# Binder edits against ArnR1-like winged helix-turn-helix domain-containing protein

Target sequence: MAAKNERKLEVLKFVDQEGEVTSDQLVDTFGMEVHNARMQLQRYWQAGLLYRRMINRKMKQRAYKISEKGLDRISWLEENNQTFSARMRRIVKRMGKRMIT

Starting binder sequence: NAALAVFLFAMELYEEAQAGEYEDEGEEEVPLEDVHAAADEVRRLFRRLLRLLGYSEEDQEEIGFFLDHMLDEMSYRSYRRLIAEIERQLAA

Predicted structure:
Amino acid sequence: MAAKNERKLEVLKFVDQEGEVTSDQLVDTFGMEVHNARMQLQRYWQAGLLYRRMINRKMKQRAYKISEKGLDRISWLEENNQTFSARMRRIVKRMGKRMIT
Amino acid sequence: NAALAVFLFAMELYEEAQAGEYEDEGEEEVPLEDVHAAADEVRRLFRRLLRLLGYSEEDQEEIGFFLDHMLDEMSYRSYRRLIAEIERQLAA
């Protein structure tokens, strides 16, 4: 529900607060499964919200830090997080009312 | 309507990603450039669909923000599925 969207904001803020994080830190901090923690950071890096660097080549361990786009997304989420579900429902309702000719 | 169908499909993919139910296990790394190009293609095609259906520029912008938020959680495979669906709607 709202917790899923708040998890994104919480993760991005955690990366910002720590400066640089690994997936193991997400596991420890948020109780995530290892696979989900790795995928979530990878997704945000692919979206341009995070930079990454290899910190252990053998184990392919990466560290992530927040990008400018990531900071902007944090700001957007903070402004919209409490009304996100309502806004999403309103958008769907508005799209459904659009008459197609 | 076609735009709503695409948006609801994106929401479904987004919710699968949020639940950890989609699978990228065993998928090899896709070059980052290709991932970005696919995401850009989703945005471009969906915007075009919205225009064809007569959505205002304001609506296109707002709907686009929510699409971007959902794309943050999606895999390259999901982007490809969205591209295919939007192209299907555009061809109809």
């Amino acid at each position: 529900m709202a917790a899923k969207n708040e998890r994104k904001l919480e993760v991005l803020k955690f990366v910002d607060q720590e400066g640089e994080v690994t997936s193991d830190q997400l596991v420890d901090t948020f109780g995530m499964e290892v696979h989900n923690a790795r995928m979530q950071l990878q997704r945000y890096w692919q979206a341009g919200l995070l930079y990454r660097r290899m910190i252990n080549r053998k184990m392919k361990q990466r560290a992530y830090k927040i990008s400018e786009k990531g900071l902007d997304r944090i700001s957007w989420l903070e402004e919209n997080n409490q009304t996100f579900s309502a806004r999403m429902r309103r958008i769907v309702k508005r799209m459904g009312k659009r008459m197609i000719t | 309507n076609a735009a709503l169908a695409v948006f609801l499909f994106a929401m479904e993919l987004y919710e699968e990603a949020q639940a950890g139910e989609y699978e990228d296990e065993g998928e090899e790394e896709v070059p980052l450039e290709d991932v970005h190009a696919a995401a850009d293609e989703v945005r471009r095609l969906f915007r075009r669909l919205l225009r064809l259906l007569g959505y205002s520029e304001e609506d296109q912008e707002e709907i686009g923000f929510f699409l971007d938020h959902m794309l943050d959680e999606m895999s390259y495979r999901s982007y490809r599925r969205l591209i295919a669906e939007i192209e299907r709607q555009l061809a109809a």

All structures and binding changes below were computed by modelling the interface, not measured.

## Candidate 1: p.Glu73His

Glu73, in the binder's third helix, lay against target Tyr44 and hydrogen-bonded to it. The binder carrying p.Glu73His was predicted to match the working design (the best so far, initially the starting binder), and was not kept. Histidine still touched Tyr44 but hydrogen-bonded to target Lys8 instead, apparently an even exchange.

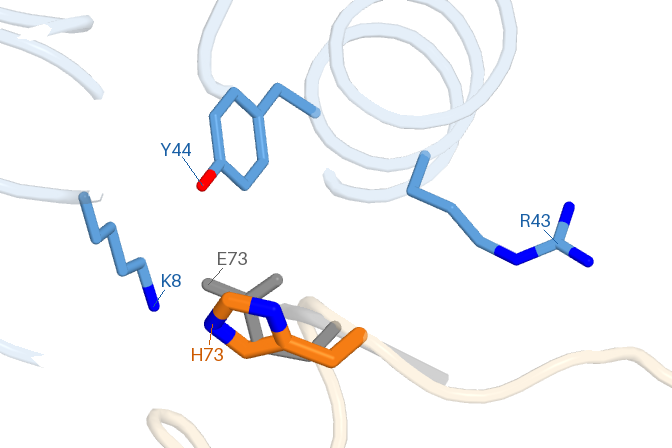
Binder p.Glu73His with target Lys8, Arg43 and Tyr44, showing the old side chain in gray, the new in orange and target residues in blue. In every panel, a dashed line is a polar contact in that particular model; the description keeps to bonds found in a majority of the models.

## Candidate 2: p.Leu32Phe and p.Ile63Leu

Binder Leu32, in helix 2, rested on target Trp45 and Gln46, while Ile63, in helix 3, touched target Met95. Together the edits gave an equivalent predicted binder and were set aside. Phenylalanine kept the same partners, and leucine reached target Ile91 as well as Met95. Both sites seemed to accept another hydrophobic shape.

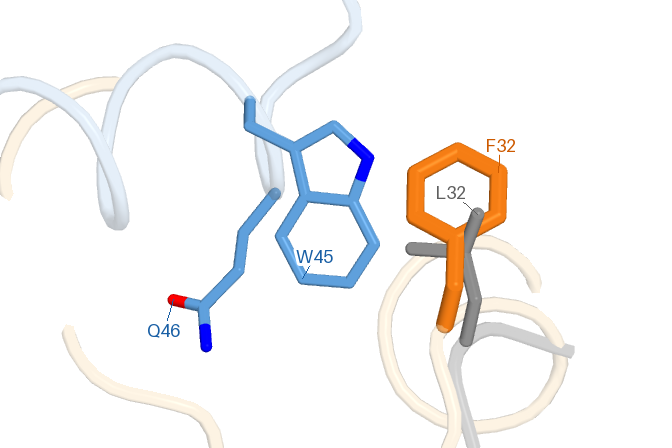
Binder p.Leu32Phe beside target Trp45 and Gln46.

## Candidate 3: p.Leu4Ala

Leu4, in binder helix 1, contacted target Val92 and Met95. Shortening it to alanine was expected to leave binding as it was, so leucine stayed. Alanine reached only Met95, suggesting that the Val92 contact was dispensable here.

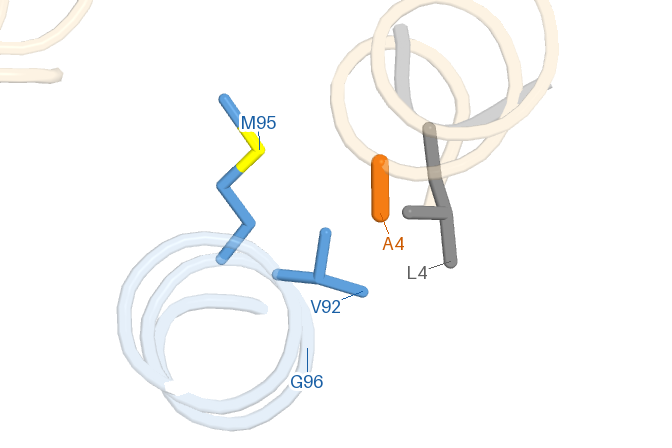
Binder p.Leu4Ala with target Val92, Met95 and Gly96.

## Candidate 4: p.Met11Lys and p.Phe66Val

Met11, in binder helix 1, touched target Met88 and Val92. Phe66, in helix 3, sat among target Trp76, Phe84, Arg87, Met88 and Ile91. The doubly edited binder performed about as well as the working design in the prediction and was not adopted. Lysine retained only Met88 and valine only Ile91. The contacts did not explain why losing so much nonpolar packing cost so little.

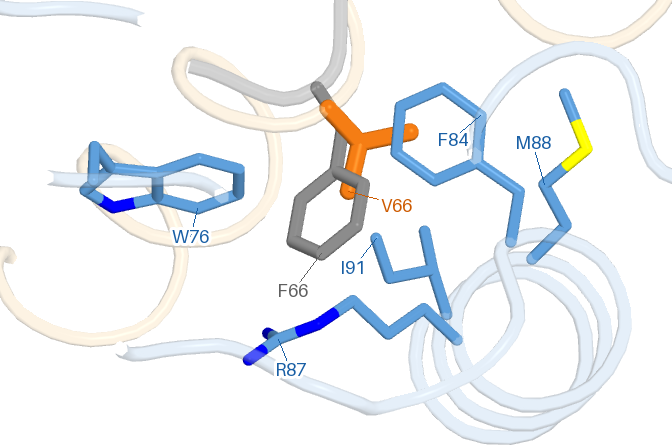
Binder p.Phe66Val with target Trp76, Phe84, Arg87, Met88 and Ile91.

## Candidate 5: p.Glu15Ala and p.Phe65Gln

Glu15, in binder helix 1, had no steady partner, and Phe65, in helix 3, only grazed target Trp76. The pair made a better predicted binder, which became the working design. Ala15 just brushed target Met1, whereas Gln65 lay against Trp76 and hydrogen-bonded to it. That bond was a plausible source of the gain, since Phe65 had settled against Trp76 in earlier candidates without evident benefit. Neither edit was tested alone, however.

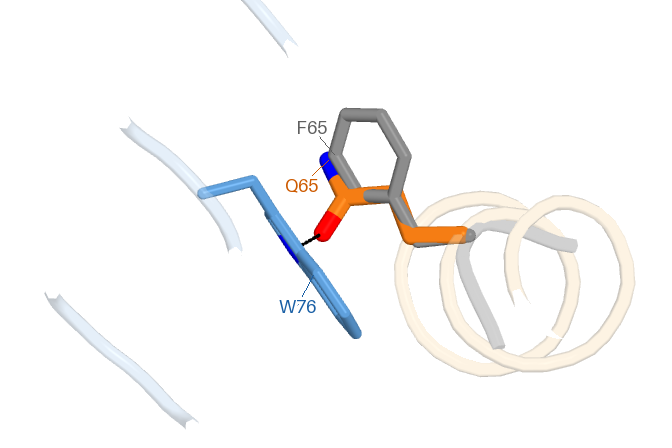
Binder p.Phe65Gln next to target Trp76.

## Candidate 6: p.Phe66Ile

Binder Phe66 still faced target Trp76, Phe84, Arg87, Met88 and Ile91. Isoleucine there was expected to make little difference to binding and was not retained. It reached all the same residues. As with valine earlier, this largely hydrophobic patch appeared not to require an aromatic ring.

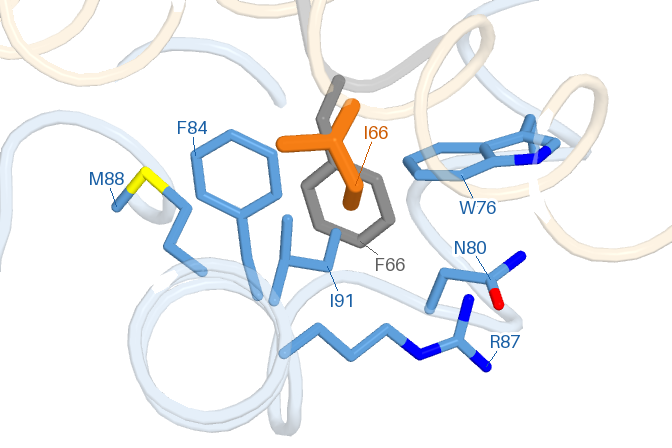
Binder p.Phe66Ile with target Trp76, Asn80, Phe84, Arg87, Met88 and Ile91.

## Candidate 7: p.Met11Arg

By now binder Met11 contacted only target Met88. With p.Met11Arg, modelled binding was level with the working design, which stood. Arginine preserved the contact. Like lysine, it has a long hydrocarbon stem that could probably substitute for methionine.

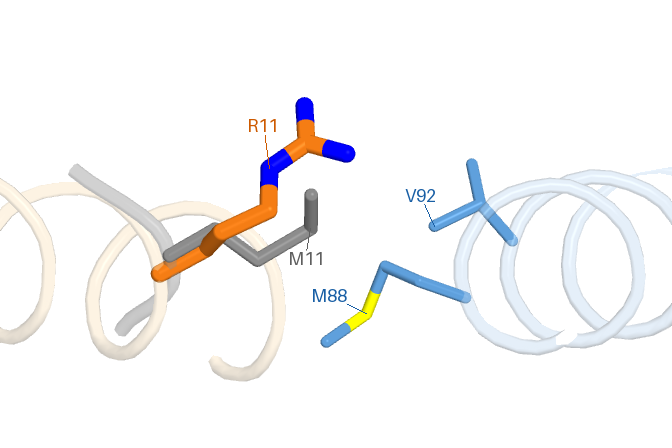
Binder p.Met11Arg near target Met88 and Val92.

## Candidate 8: p.Gln18Arg and p.Glu27Val

Gln18, in binder helix 1, touched target Met1 and Lys4, with a backbone hydrogen bond to Lys4 and another hydrogen bond to Asn5. Binder Glu27, in the following loop, formed a salt bridge with target Arg43. The edits yielded a comparable predicted binder and were dropped. Arg18 touched only Lys4, and Val27 skimmed target Arg43 and Gln46, so the lost polar interactions seemed nonessential.

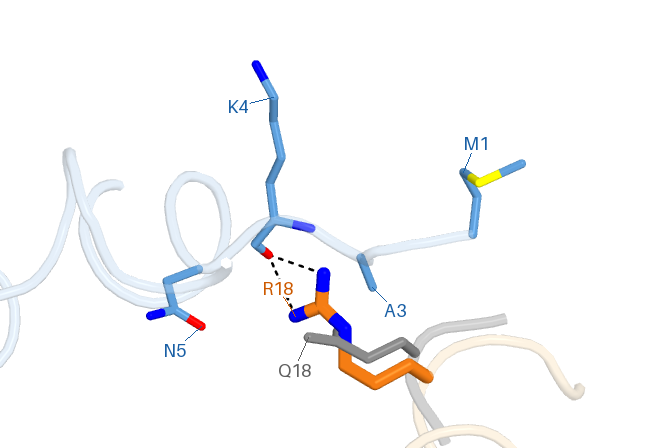
Binder p.Gln18Arg with target Met1, Ala3, Lys4 and Asn5.

## Candidate 9: p.Tyr22Ser and p.His69Tyr

Binder loop residue Tyr22 leaned on target Met39 and Arg43. His69, in binder helix 3, hydrogen-bonded to target Asn5 and Lys8 and nestled against Lys8, Trp76 and Phe84. The combination was expected to weaken binding greatly and was discarded.

Ser22 made no steady contact. Tyr69 gained packing against target Asn5 and Leu77 and kept the Asn5 bond and the backbone bond to Lys8, but lost its side-chain bond to Lys8. Removing the loop's aromatic ring, disturbing the histidine's polar fit, or both could have been responsible.

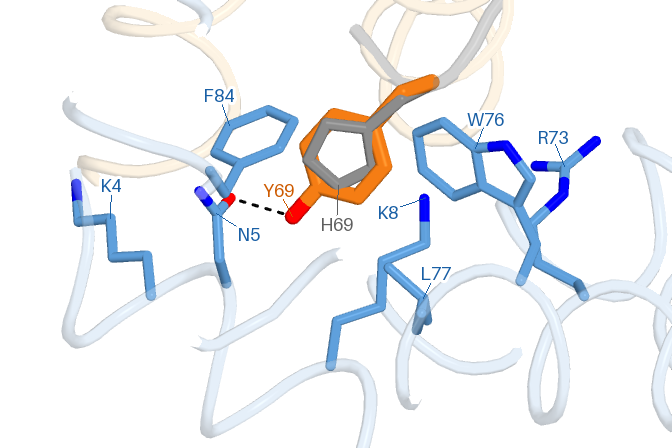
Binder p.His69Tyr with target Lys4, Asn5, Lys8, Arg73, Trp76, Leu77 and Phe84.

## Candidate 10: p.Asp24Thr

Asp24, in the same binder loop, touched target His35. The threonine version equalled the working design in predicted binding and was not taken forward. Thr24 had no lasting partner, implying that the His35 contact contributed little.

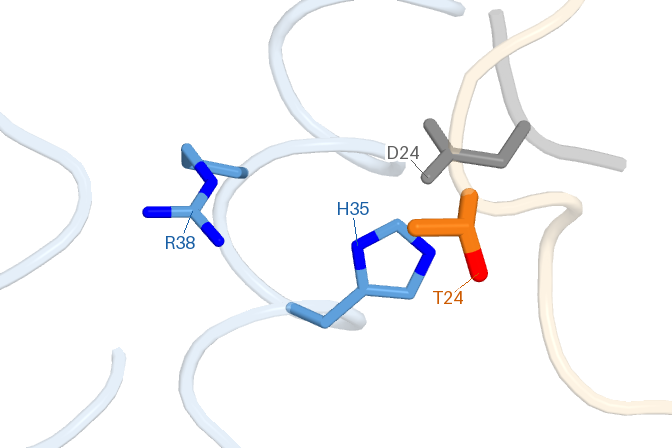
Binder p.Asp24Thr with target His35 and Arg38.

## Candidate 11: p.Glu23Leu and p.Ser75Glu

Both binder residues lay in loops: Glu23 brushed target Met39 and Arg43, and Ser75 brushed the same arginine. These edits made a poorer predicted binder and were not kept. Leu23 grazed only Met39, while Glu75 stayed marginally in touch with target Arg43. Such faint contacts did not explain the decline or show which edit caused it.

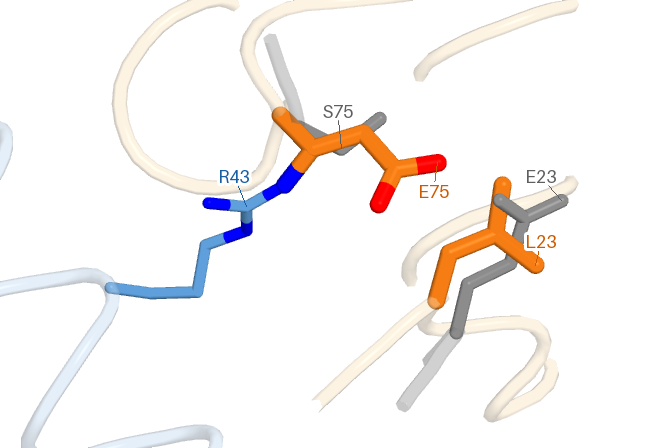
Binder p.Glu23Leu and p.Ser75Glu around target Arg43.

## Candidate 12: p.Glu62Met

Glu62, in binder helix 3, formed salt bridges with target Arg87 and Arg94 and touched Ile91. Methionine was expected to leave binding about the same, and glutamate remained. Met62 simply lay along Arg94, and binder Glu27 also lost its bridge to target Arg43. Surface salt bridges compete with water, which may be why these proved expendable.

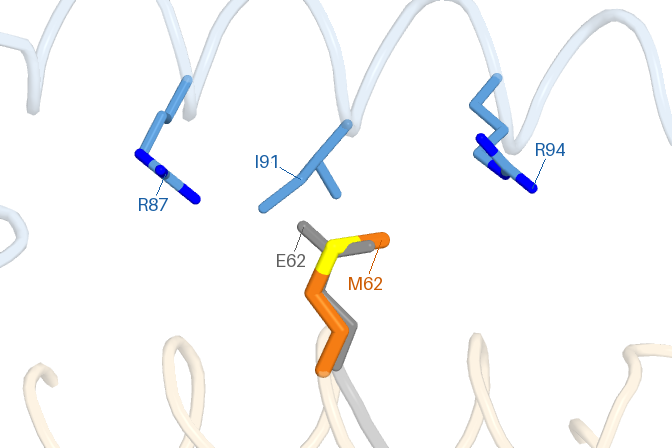
Binder p.Glu62Met with target Arg87, Ile91 and Arg94.

## Candidate 13: p.Ala3Pro

Ala3, near the start of binder helix 1, made only glancing contact with target Met95. The binder carrying p.Ala3Pro was predicted to outperform the working design and replaced it. Proline's contact was just as faint. Elsewhere, binder Leu53 gained a backbone hydrogen bond to target Arg98, while binder Tyr55 lost its bond to the Met95 backbone. Proline often suits a helix's first turn and may have steadied it, but the contacts alone gave no clear explanation.

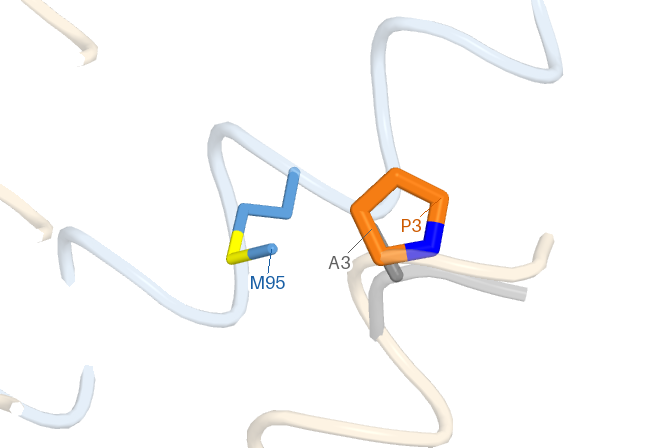
Binder p.Ala3Pro beside target Met95.

## Candidate 14: p.His36Gln

His36, in binder helix 2, hydrogen-bonded to the backbone of target Gln46. The edit made a better predicted binder and was carried forward. Glutamine kept that bond, while binder Met70 lost contact with target Met88. The flexible amide may have met the backbone at a better angle, though no new contact accounted for the gain.

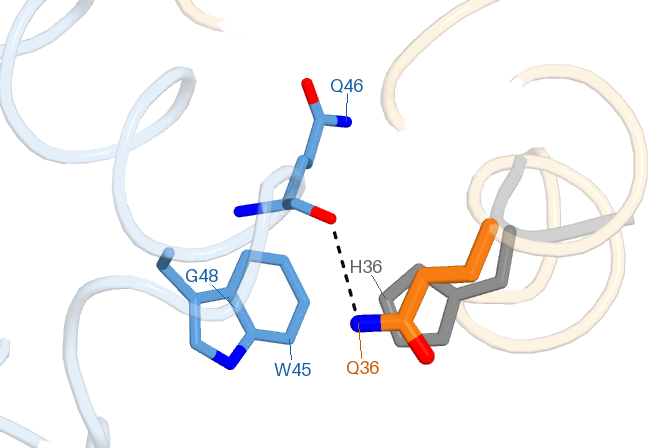
Binder p.His36Gln with target Trp45, Gln46 and Gly48.

## Candidate 15: p.Asp72Glu

Asp72, in binder helix 3, formed salt bridges with target Lys8 and Arg73 and touched Lys8, Ala47 and Leu49. Lengthening it to glutamate was expected to leave binding unchanged, so aspartate stayed. Glu72 kept the bridges and the Ala47 and Leu49 contacts, and binder Met74 gained a backbone hydrogen bond to target Arg43. Either acid seemed to suit this basic site.

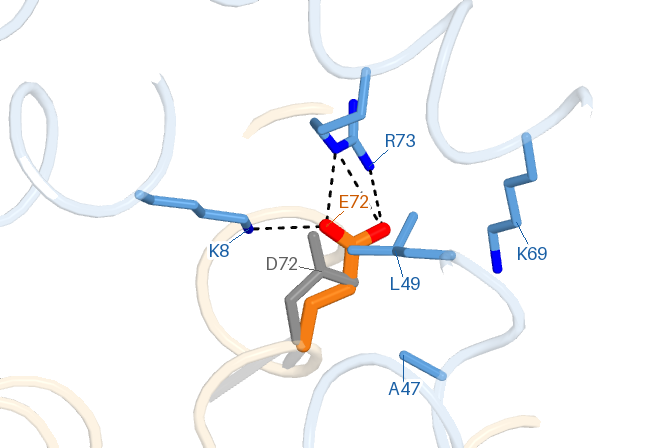
Binder p.Asp72Glu with target Lys8, Ala47, Leu49, Lys69 and Arg73.

## Candidate 16: p.Glu73His

Binder Glu73 now had a salt bridge to target Lys8 alongside its hydrogen bond and packing with target Tyr44. In this background, p.Glu73His again matched the working design in predicted binding and was not kept. Histidine hydrogen-bonded to Lys8 and touched both residues, suggesting that a neutral polar group could replace the charge.

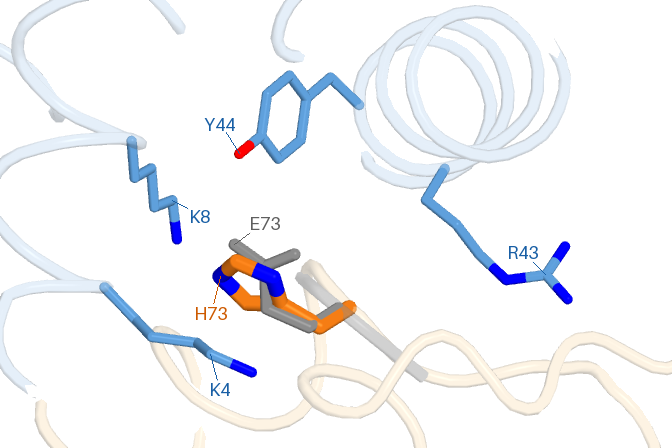
Binder p.Glu73His with target Lys4, Lys8, Arg43 and Tyr44.

## The final design

Candidate 14 was the best overall, combining p.Ala3Pro, p.Glu15Ala, p.His36Gln and p.Phe65Gln. It was predicted to bind far better than the starting binder, and its interface was modelled with confidence.

Final sequence: NAPLAVFLFAMELYAEAQAGEYEDEGEEEVPLEDVQAAADEVRRLFRRLLRLLGYSEEDQEEIGQFLDHMLDEMSYRSYRRLIAEIERQLAA

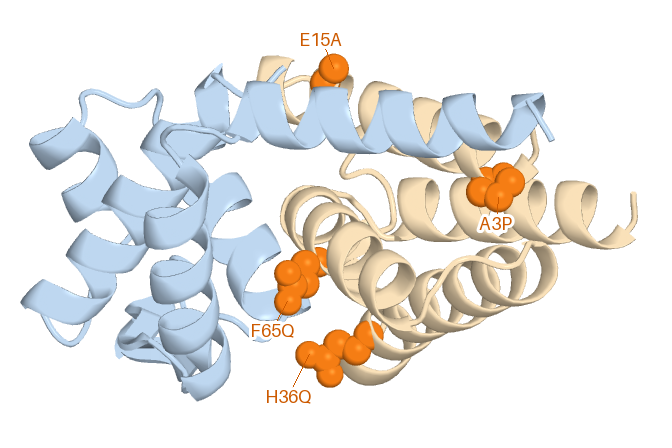
The final complex, with the target in pale blue, the binder in pale orange and side chains differing from the start as orange spheres.

## What the target wanted from a binder

The predictions favored a hydrophobic face bordered by well-placed polar groups. Binder Leu4, Phe7, Leu8, Met11, Tyr55, Ile63 and Phe66 covered the target surface formed by Phe84, Met88, Ile91, Val92 and Met95. Those that were edited tolerated other shapes without predicted gain.

On the polar side, the predictions favored binder Gln36 against the target's Gln46 backbone and Gln65 against target Trp76, the latter introduced together with Ala15. They also favored proline at binder position 3. Either acid at binder position 72 complemented target Lys8 and Arg73, while the salt bridges from binder Glu27 and Glu62 appeared optional.

The changes to avoid were p.Tyr22Ser with p.His69Tyr and, less severely, p.Glu23Leu with p.Ser75Glu. Since neither pair was separated, the predictions favored retaining all four original residues, especially the binder's Tyr22 ring over target Met39 and Arg43, and its His69 hydrogen-bonded to target Asn5 and Lys8.